The target is the retrotransposon gag domain-containing protein from Bdelloidea.

Target sequence: MQEMEMNSMEIRQLHLSRKEVMKKISELSGESNETDIDEWLFGLNNLFSLMKLKDETKILEIMSKLTGPALRWYQENLRSFINWNDAEKALRDRFKEFRSD

Starting minibinder sequence: SEEEEEEKAEQDLKFIKFLVPIIRQFLEELRETDDREEKEDLIAVIRFLVRIAKALLAKVSPSGEPEEEIEEFYEFLAEAEEEVEEAEEELEQ

Co-folded model of the target and the binder:
Amino acid sequence: MQEMEMNSMEIRQLHLSRKEVMKKISELSGESNETDIDEWLFGLNNLFSLMKLKDETKILEIMSKLTGPALRWYQENLRSFINWNDAEKALRDRFKEFRSD
Amino acid sequence: SEEEEEEKAEQDLKFIKFLVPIIRQFLEELRETDDREEKEDLIAVIRFLVRIAKALLAKVSPSGEPEEEIEEFYEFLAEAEEEVEEAEEELEQ
């Protein structure tokens, strides 16, 4: 993967704007069948990569986009996530059955 | 491989489509705000996201994809850059 070059000021500015960018991302509740979990995670993964977030931060940040049953489920499993890959897999497994794909 | 290049171009285009509504929402906020600090923050984040989208679009463009959609992305990004420059000029008055 060819990493896009960013200077330290751009990285700092994106970190400062992280909460605002996250507000623009759709929420996942587990009550709606309109969200494609694979597409949702695709966008988030690319954003996390641009912001150079550490796994621990990714695991916590995505919680701001979870509501209702999805949030409760995620919080119940939070301690089992060692890295972002664990959380991502759990999210796909939990919500992929909701849609045929 | 040729298959890998097509998949990468499709993923890049998909991410551009993901970024566009985010940029659009920030532009709407930029138009509505009178707060200098908020304007500065919005200018910076929009400028960065536009730069990323343009870089991705340049990688997709040489692949021979439909020109109309790609042209629409370039036009949108150019308009976003103009709005950011105008807002920045207002801050410097």

Every structure and binding outcome described here is a computational prediction, not a measurement.

What happens when the binder's second helix takes the replacement A44V? Computed binding is essentially unchanged. Ala44 rests against the target's Gln13, and the larger valine does the same without finding another partner, while binder Phe15 loses touch with target Phe42. The starting design remains the incumbent, the best design so far.

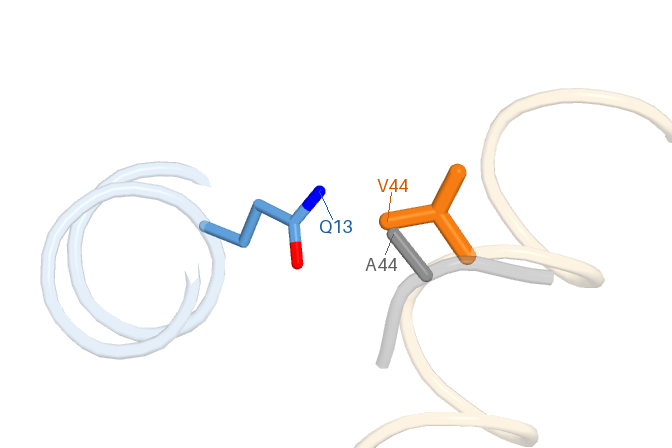
A44V is shown beside target Gln13, with the old side chain gray, the new one orange and target residues blue. Here and below, any dashes link polar atoms that lie close in one sampled model; a bond that most other predictions lack is treated as absent in the text.

How does a variant carrying F15N and A55P fare? It scores far below the incumbent in predicted binding and cannot be placed reliably on the target. In the incumbent's first helix, Phe15 lies against target Phe42, Asn46, Leu47 and Leu50, and in its second, Ala55 meets target Met4. Asparagine is small and polar for that mostly hydrophobic patch, and proline disrupts helices, so either could be responsible.

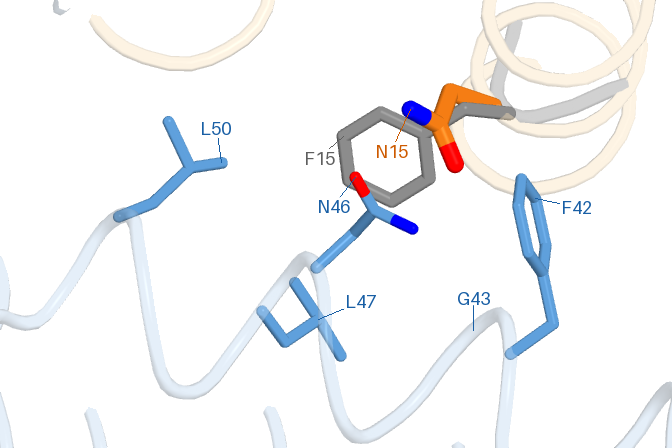
F15N is shown with target Phe42, Gly43, Asn46, Leu47 and Leu50, the variant laid onto the earlier design's pose.

What follows from combining K14D with F48W? Computed binding goes down sharply, and the binder's position becomes uncertain. Its Lys14 normally leans on target Phe42, and its Phe48 on target Met6, Glu10 and Leu14. Aspartate may be repelled by nearby target acids, or tryptophan may be too bulky, but the pair cannot separate these explanations.

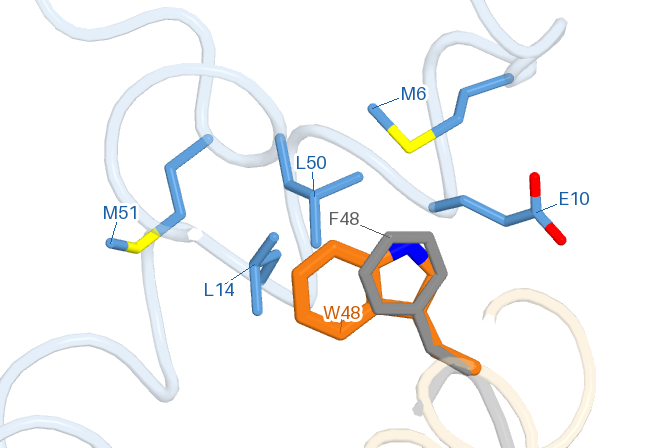
F48W is shown with target Met6, Glu10, Leu14, Leu50 and Met51, the variant laid onto the earlier design's pose.

What is the effect of L19V, in the first helix? It is predicted to impair binding, and no dependable arrangement of the complex emerges. Binder Leu19 only grazes target Leu47, so its contacts do little to explain this. Valine is shorter and less suited to helices, and may support this one less well.

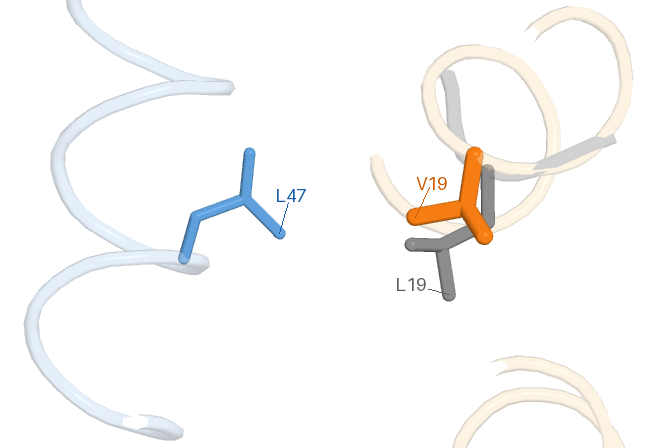
L19V is shown next to target Leu47.

Where do F26L and V45I together leave the design? The variant comes out behind in the prediction, without a trustworthy placement. In the incumbent, Phe26 spreads across target Glu20, Val21 and Lys24, while Val45 sits against target Ser17. Leucine may cover less of that surface than the ring does, or isoleucine may crowd the serine.

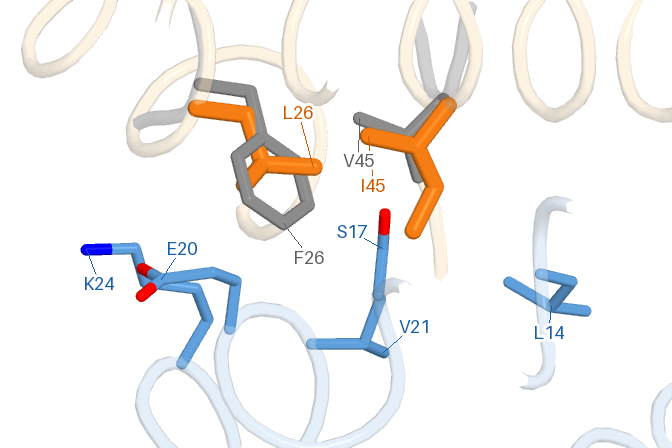
V45I and F26L are shown among target Leu14, Ser17, Glu20, Val21 and Lys24.

How does the pair E29Q and R51L compare? It scores about level with the incumbent in predicted binding and is not kept. Binder Glu29 forms a salt bridge with target Lys24 but lies near the like-charged target Glu20; glutamine avoids that repulsion and hydrogen-bonds to the lysine. Binder Arg51 has a salt bridge to target Glu10 and a hydrogen bond to the backbone of target Glu5, whereas leucine merely brushes Glu10. A gain and a loss may cancel, or neither may matter much.

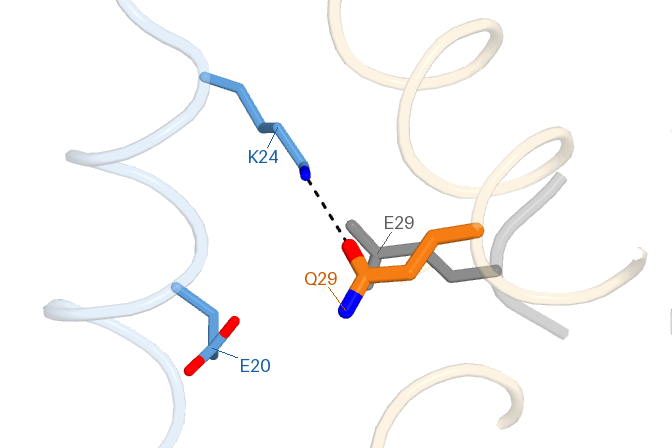
E29Q is shown with target Glu20 and Lys24.

What does K14R do on its own? Computed binding goes up. Like the lysine, binder Arg14 lies against target Phe42, but it also forms a salt bridge with target Glu39. Its longer reach and broad charged tip probably let it serve both partners. This variant becomes the incumbent.

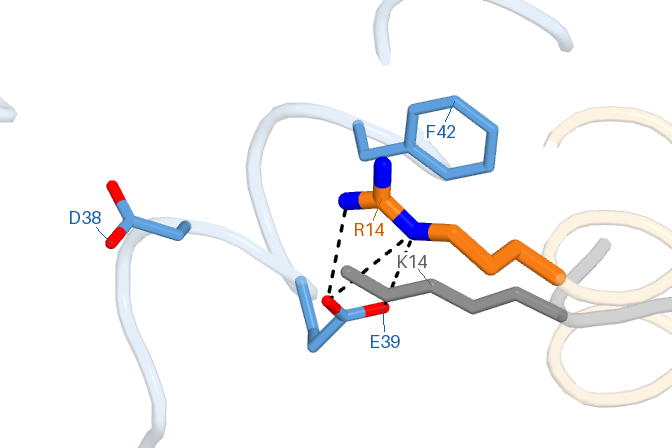
K14R is shown with target Asp38, Glu39 and Phe42.

What comes of adding Q25R and V45F? The combination is computed to be unfavorable. Binder Arg25 keeps the glutamine's contact with target Lys24 and adds a hydrogen bond to its backbone. Binder Phe45 extends beyond target Ser17 to Glu20, and binder Glu29 settles against target Lys24. The added contacts do not explain the decline, though a positive charge beside lysine or a large ring beside serine could carry a cost.

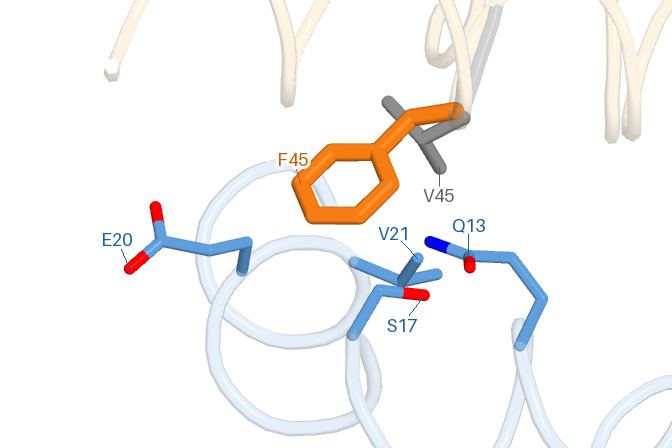
V45F is shown with target Gln13, Ser17, Glu20 and Val21.

How does the design respond to F15Y with K59I? Predicted binding drops steeply, and the model finds no convincing way to seat the binder. In the current incumbent, Phe15 touches target Met1 and Asn46, while Lys59, in the second helix, just skims target Gln2. Tyrosine's hydroxyl may be hard to accommodate, although the isoleucine could also contribute.

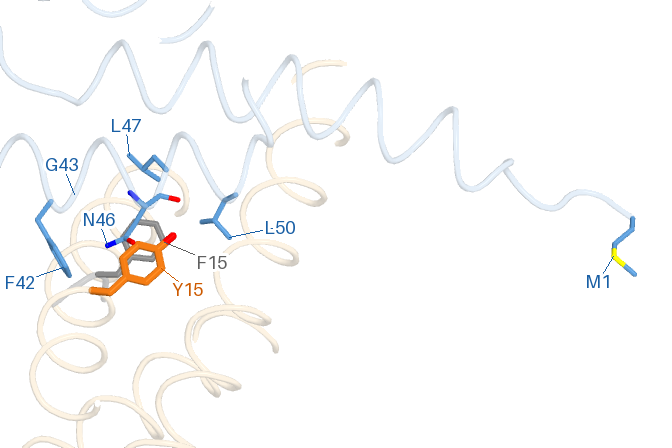
F15Y is shown with target Met1, Phe42, Gly43, Asn46, Leu47 and Leu50.

What about F15L together with F26V? This variant falls far behind in the prediction, and its docking is unresolved. The binder gives up the ring that meets target Met1 and Asn46, along with the one covering target Glu20, Val21 and Lys24. Both new side chains are hydrophobic, which suggests that size or shape matters at one or both positions.

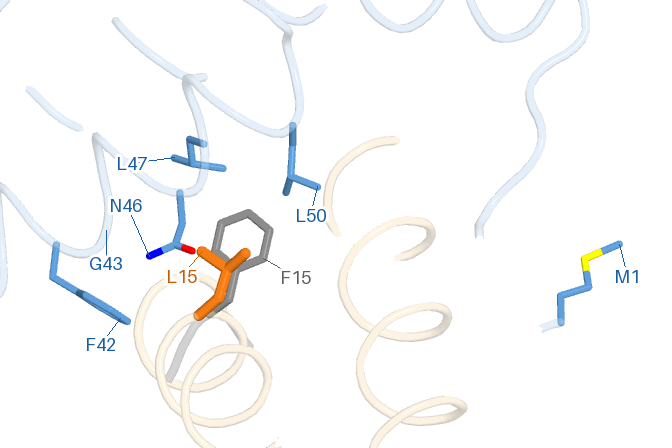
F15L is shown with target Met1, Phe42, Gly43, Asn46, Leu47 and Leu50.

What results from pairing Q25G with E69K? The pair is predicted to improve binding. Binder Gln25 rests on target Lys24, which glycine hardly reaches, and position 69, in the binder's third helix, has no persistent target contact as either glutamate or lysine. The contacts therefore leave the gain unexplained, and neither replacement can take the credit. Both pass into the new incumbent.

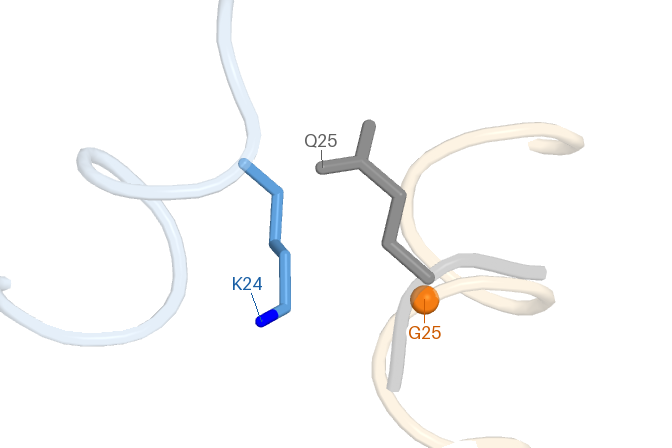
Q25G is shown beside target Lys24.

How does K59Q affect the prediction? Computed binding stays about where it is. Binder Lys59 makes only glancing contact with target Gln2 and Glu3, and glutamine makes no lasting contact at all. The position appears peripheral, and the incumbent keeps its lysine.

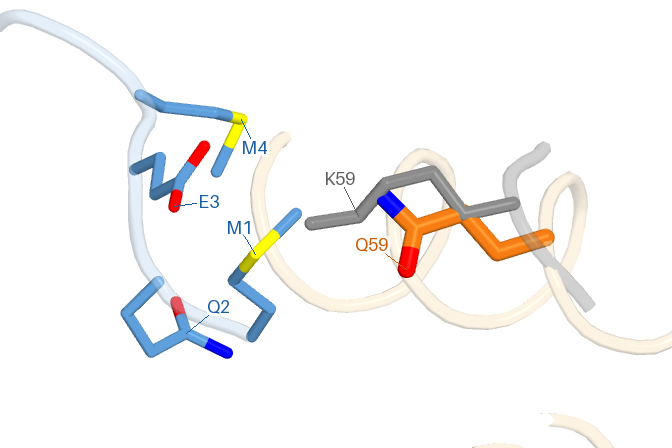
K59Q is shown near target Met1, Gln2, Glu3 and Met4.

What happens with E29D and A55R? The variant comes out ahead in the prediction and becomes the incumbent. The shorter binder Asp29 retains the salt bridge to target Lys24 without the close approach to target Glu20. Where binder Ala55 scarcely reaches target Met4, arginine lies along it, hydrogen-bonds to the backbone of target Glu5 and forms a salt bridge with target Glu10.

Nearby, binder Phe48 gains target Gln13, Ile52 trades target Leu50 for Met6, Leu56 gains target Met4, and Ala44 loses target Gln13. Better charge matching is plausible at both replaced positions, but their shares are unknown.

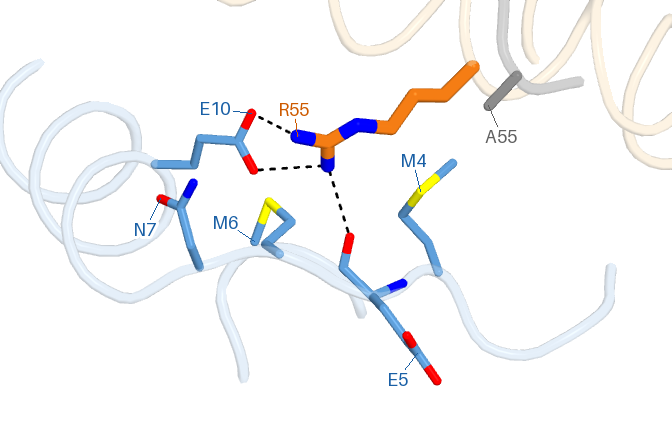
A55R is shown with target Met4, Glu5, Met6, Asn7 and Glu10.

How does R14I perform? Computed binding goes down by a large margin. Isoleucine still touches target Glu39 and Phe42, but cannot form the arginine's salt bridge. Elsewhere, binder Phe18 gains target Leu44, and Ala44 replaces Phe48 against target Gln13. Taken with the lysine and aspartate variants, this suggests that binder position 14 needs a long, positively charged side chain.

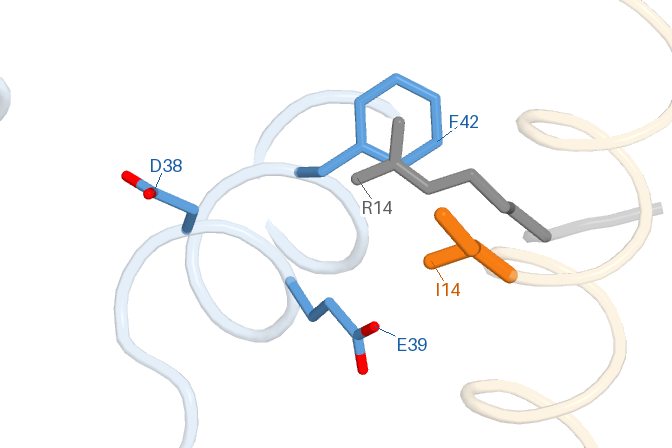
R14I is shown with target Asp38, Glu39 and Phe42.

What does I52Y bring to the second helix? Predicted binding holds roughly steady, so the incumbent stands. Binder Ile52 contacts target Met4 and Met6, whereas tyrosine meets target Leu50 instead. Binder Phe48 also shifts from target Gln13 to Leu50, while Phe15 loses target Leu50 and Arg55 loses target Met4. The ring seems to redistribute the packing without a net benefit.

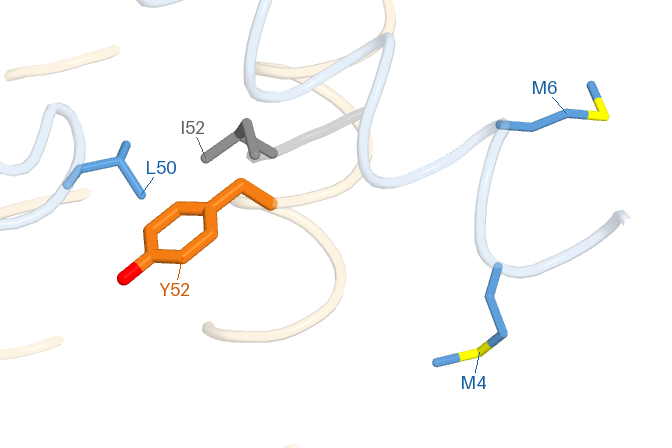
I52Y is shown with target Met4, Met6 and Leu50.

How do V45T and F48L fare together? They are computed to be favorable, and both are kept. Binder Thr45, close to valine in size, stays against target Ser17 and adds a hydrogen bond to it. Binder Leu48 keeps the phenylalanine's contacts with target Glu10, Gln13 and Leu14 but lets go of Met6. Binder Ile52 regains target Leu50, while Arg55 loses its bond to the backbone of target Glu5. The new hydrogen bond, an easier fit for leucine, or both may account for the gain.

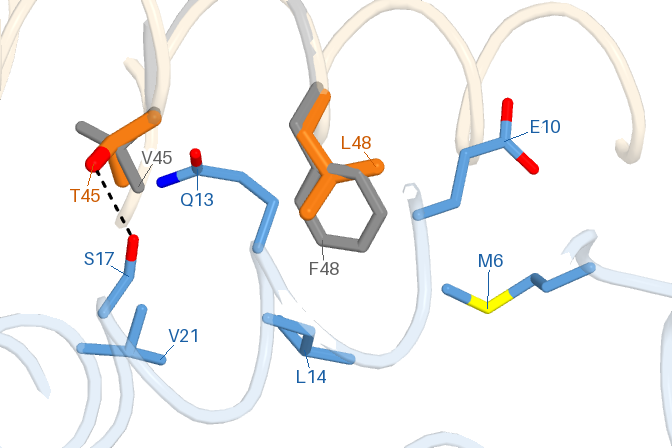
F48L and V45T are shown with target Met6, Glu10, Gln13, Leu14, Ser17 and Val21.

That variant is the best overall. It carries K14R, Q25G, E29D, V45T, F48L, A55R and E69K, has a confidently modelled interface, and scores far above the starting design in predicted binding.

Final sequence: SEEEEEEKAEQDLRFIKFLVPIIRGFLEDLRETDDREEKEDLIATIRLLVRIAKRLLAKVSPSGEPEEKIEEFYEFLAEAEEEVEEAEEELEQ

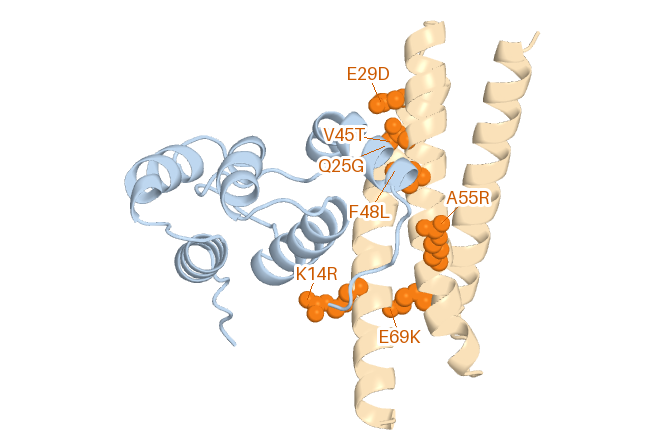
The whole final complex is shown with the target pale blue, the binder pale orange and side chains that differ from the start as orange spheres.

Against this target, the predictions favor hydrophobic packing flanked by matched charges. In the binder's first helix, Phe15, Phe18, Ile22 and Phe26 cover a surface that includes target Val21, Ile25, Leu44, Leu47 and Leu50. Arginine at binder position 14, engaging target Glu39 and Phe42, is the best-supported choice because it is tested alone. Aspartate at binder position 29 pairs with target Lys24 while staying clear of Glu20.

In the second helix, the predictions favor a small hydrogen-bonding residue at 45 for target Ser17, a medium-sized hydrophobic residue at 48 for target Leu14, and arginine at 55, which joins Arg51 at target Glu10. These choices, like Asp29, rest on paired replacements. Binder Ile52 and Leu56 supply hydrophobic contact around target Met4, while the replacements tried at 44, 52 and 59 make little difference.

The predictions argue against isoleucine at binder position 14 and valine at 19. More tentatively, since the evidence comes from pairs, they also argue against giving up Phe15 or Phe26, enlarging 45 or 48, and placing aspartate at 14, arginine at 25 or proline at 55.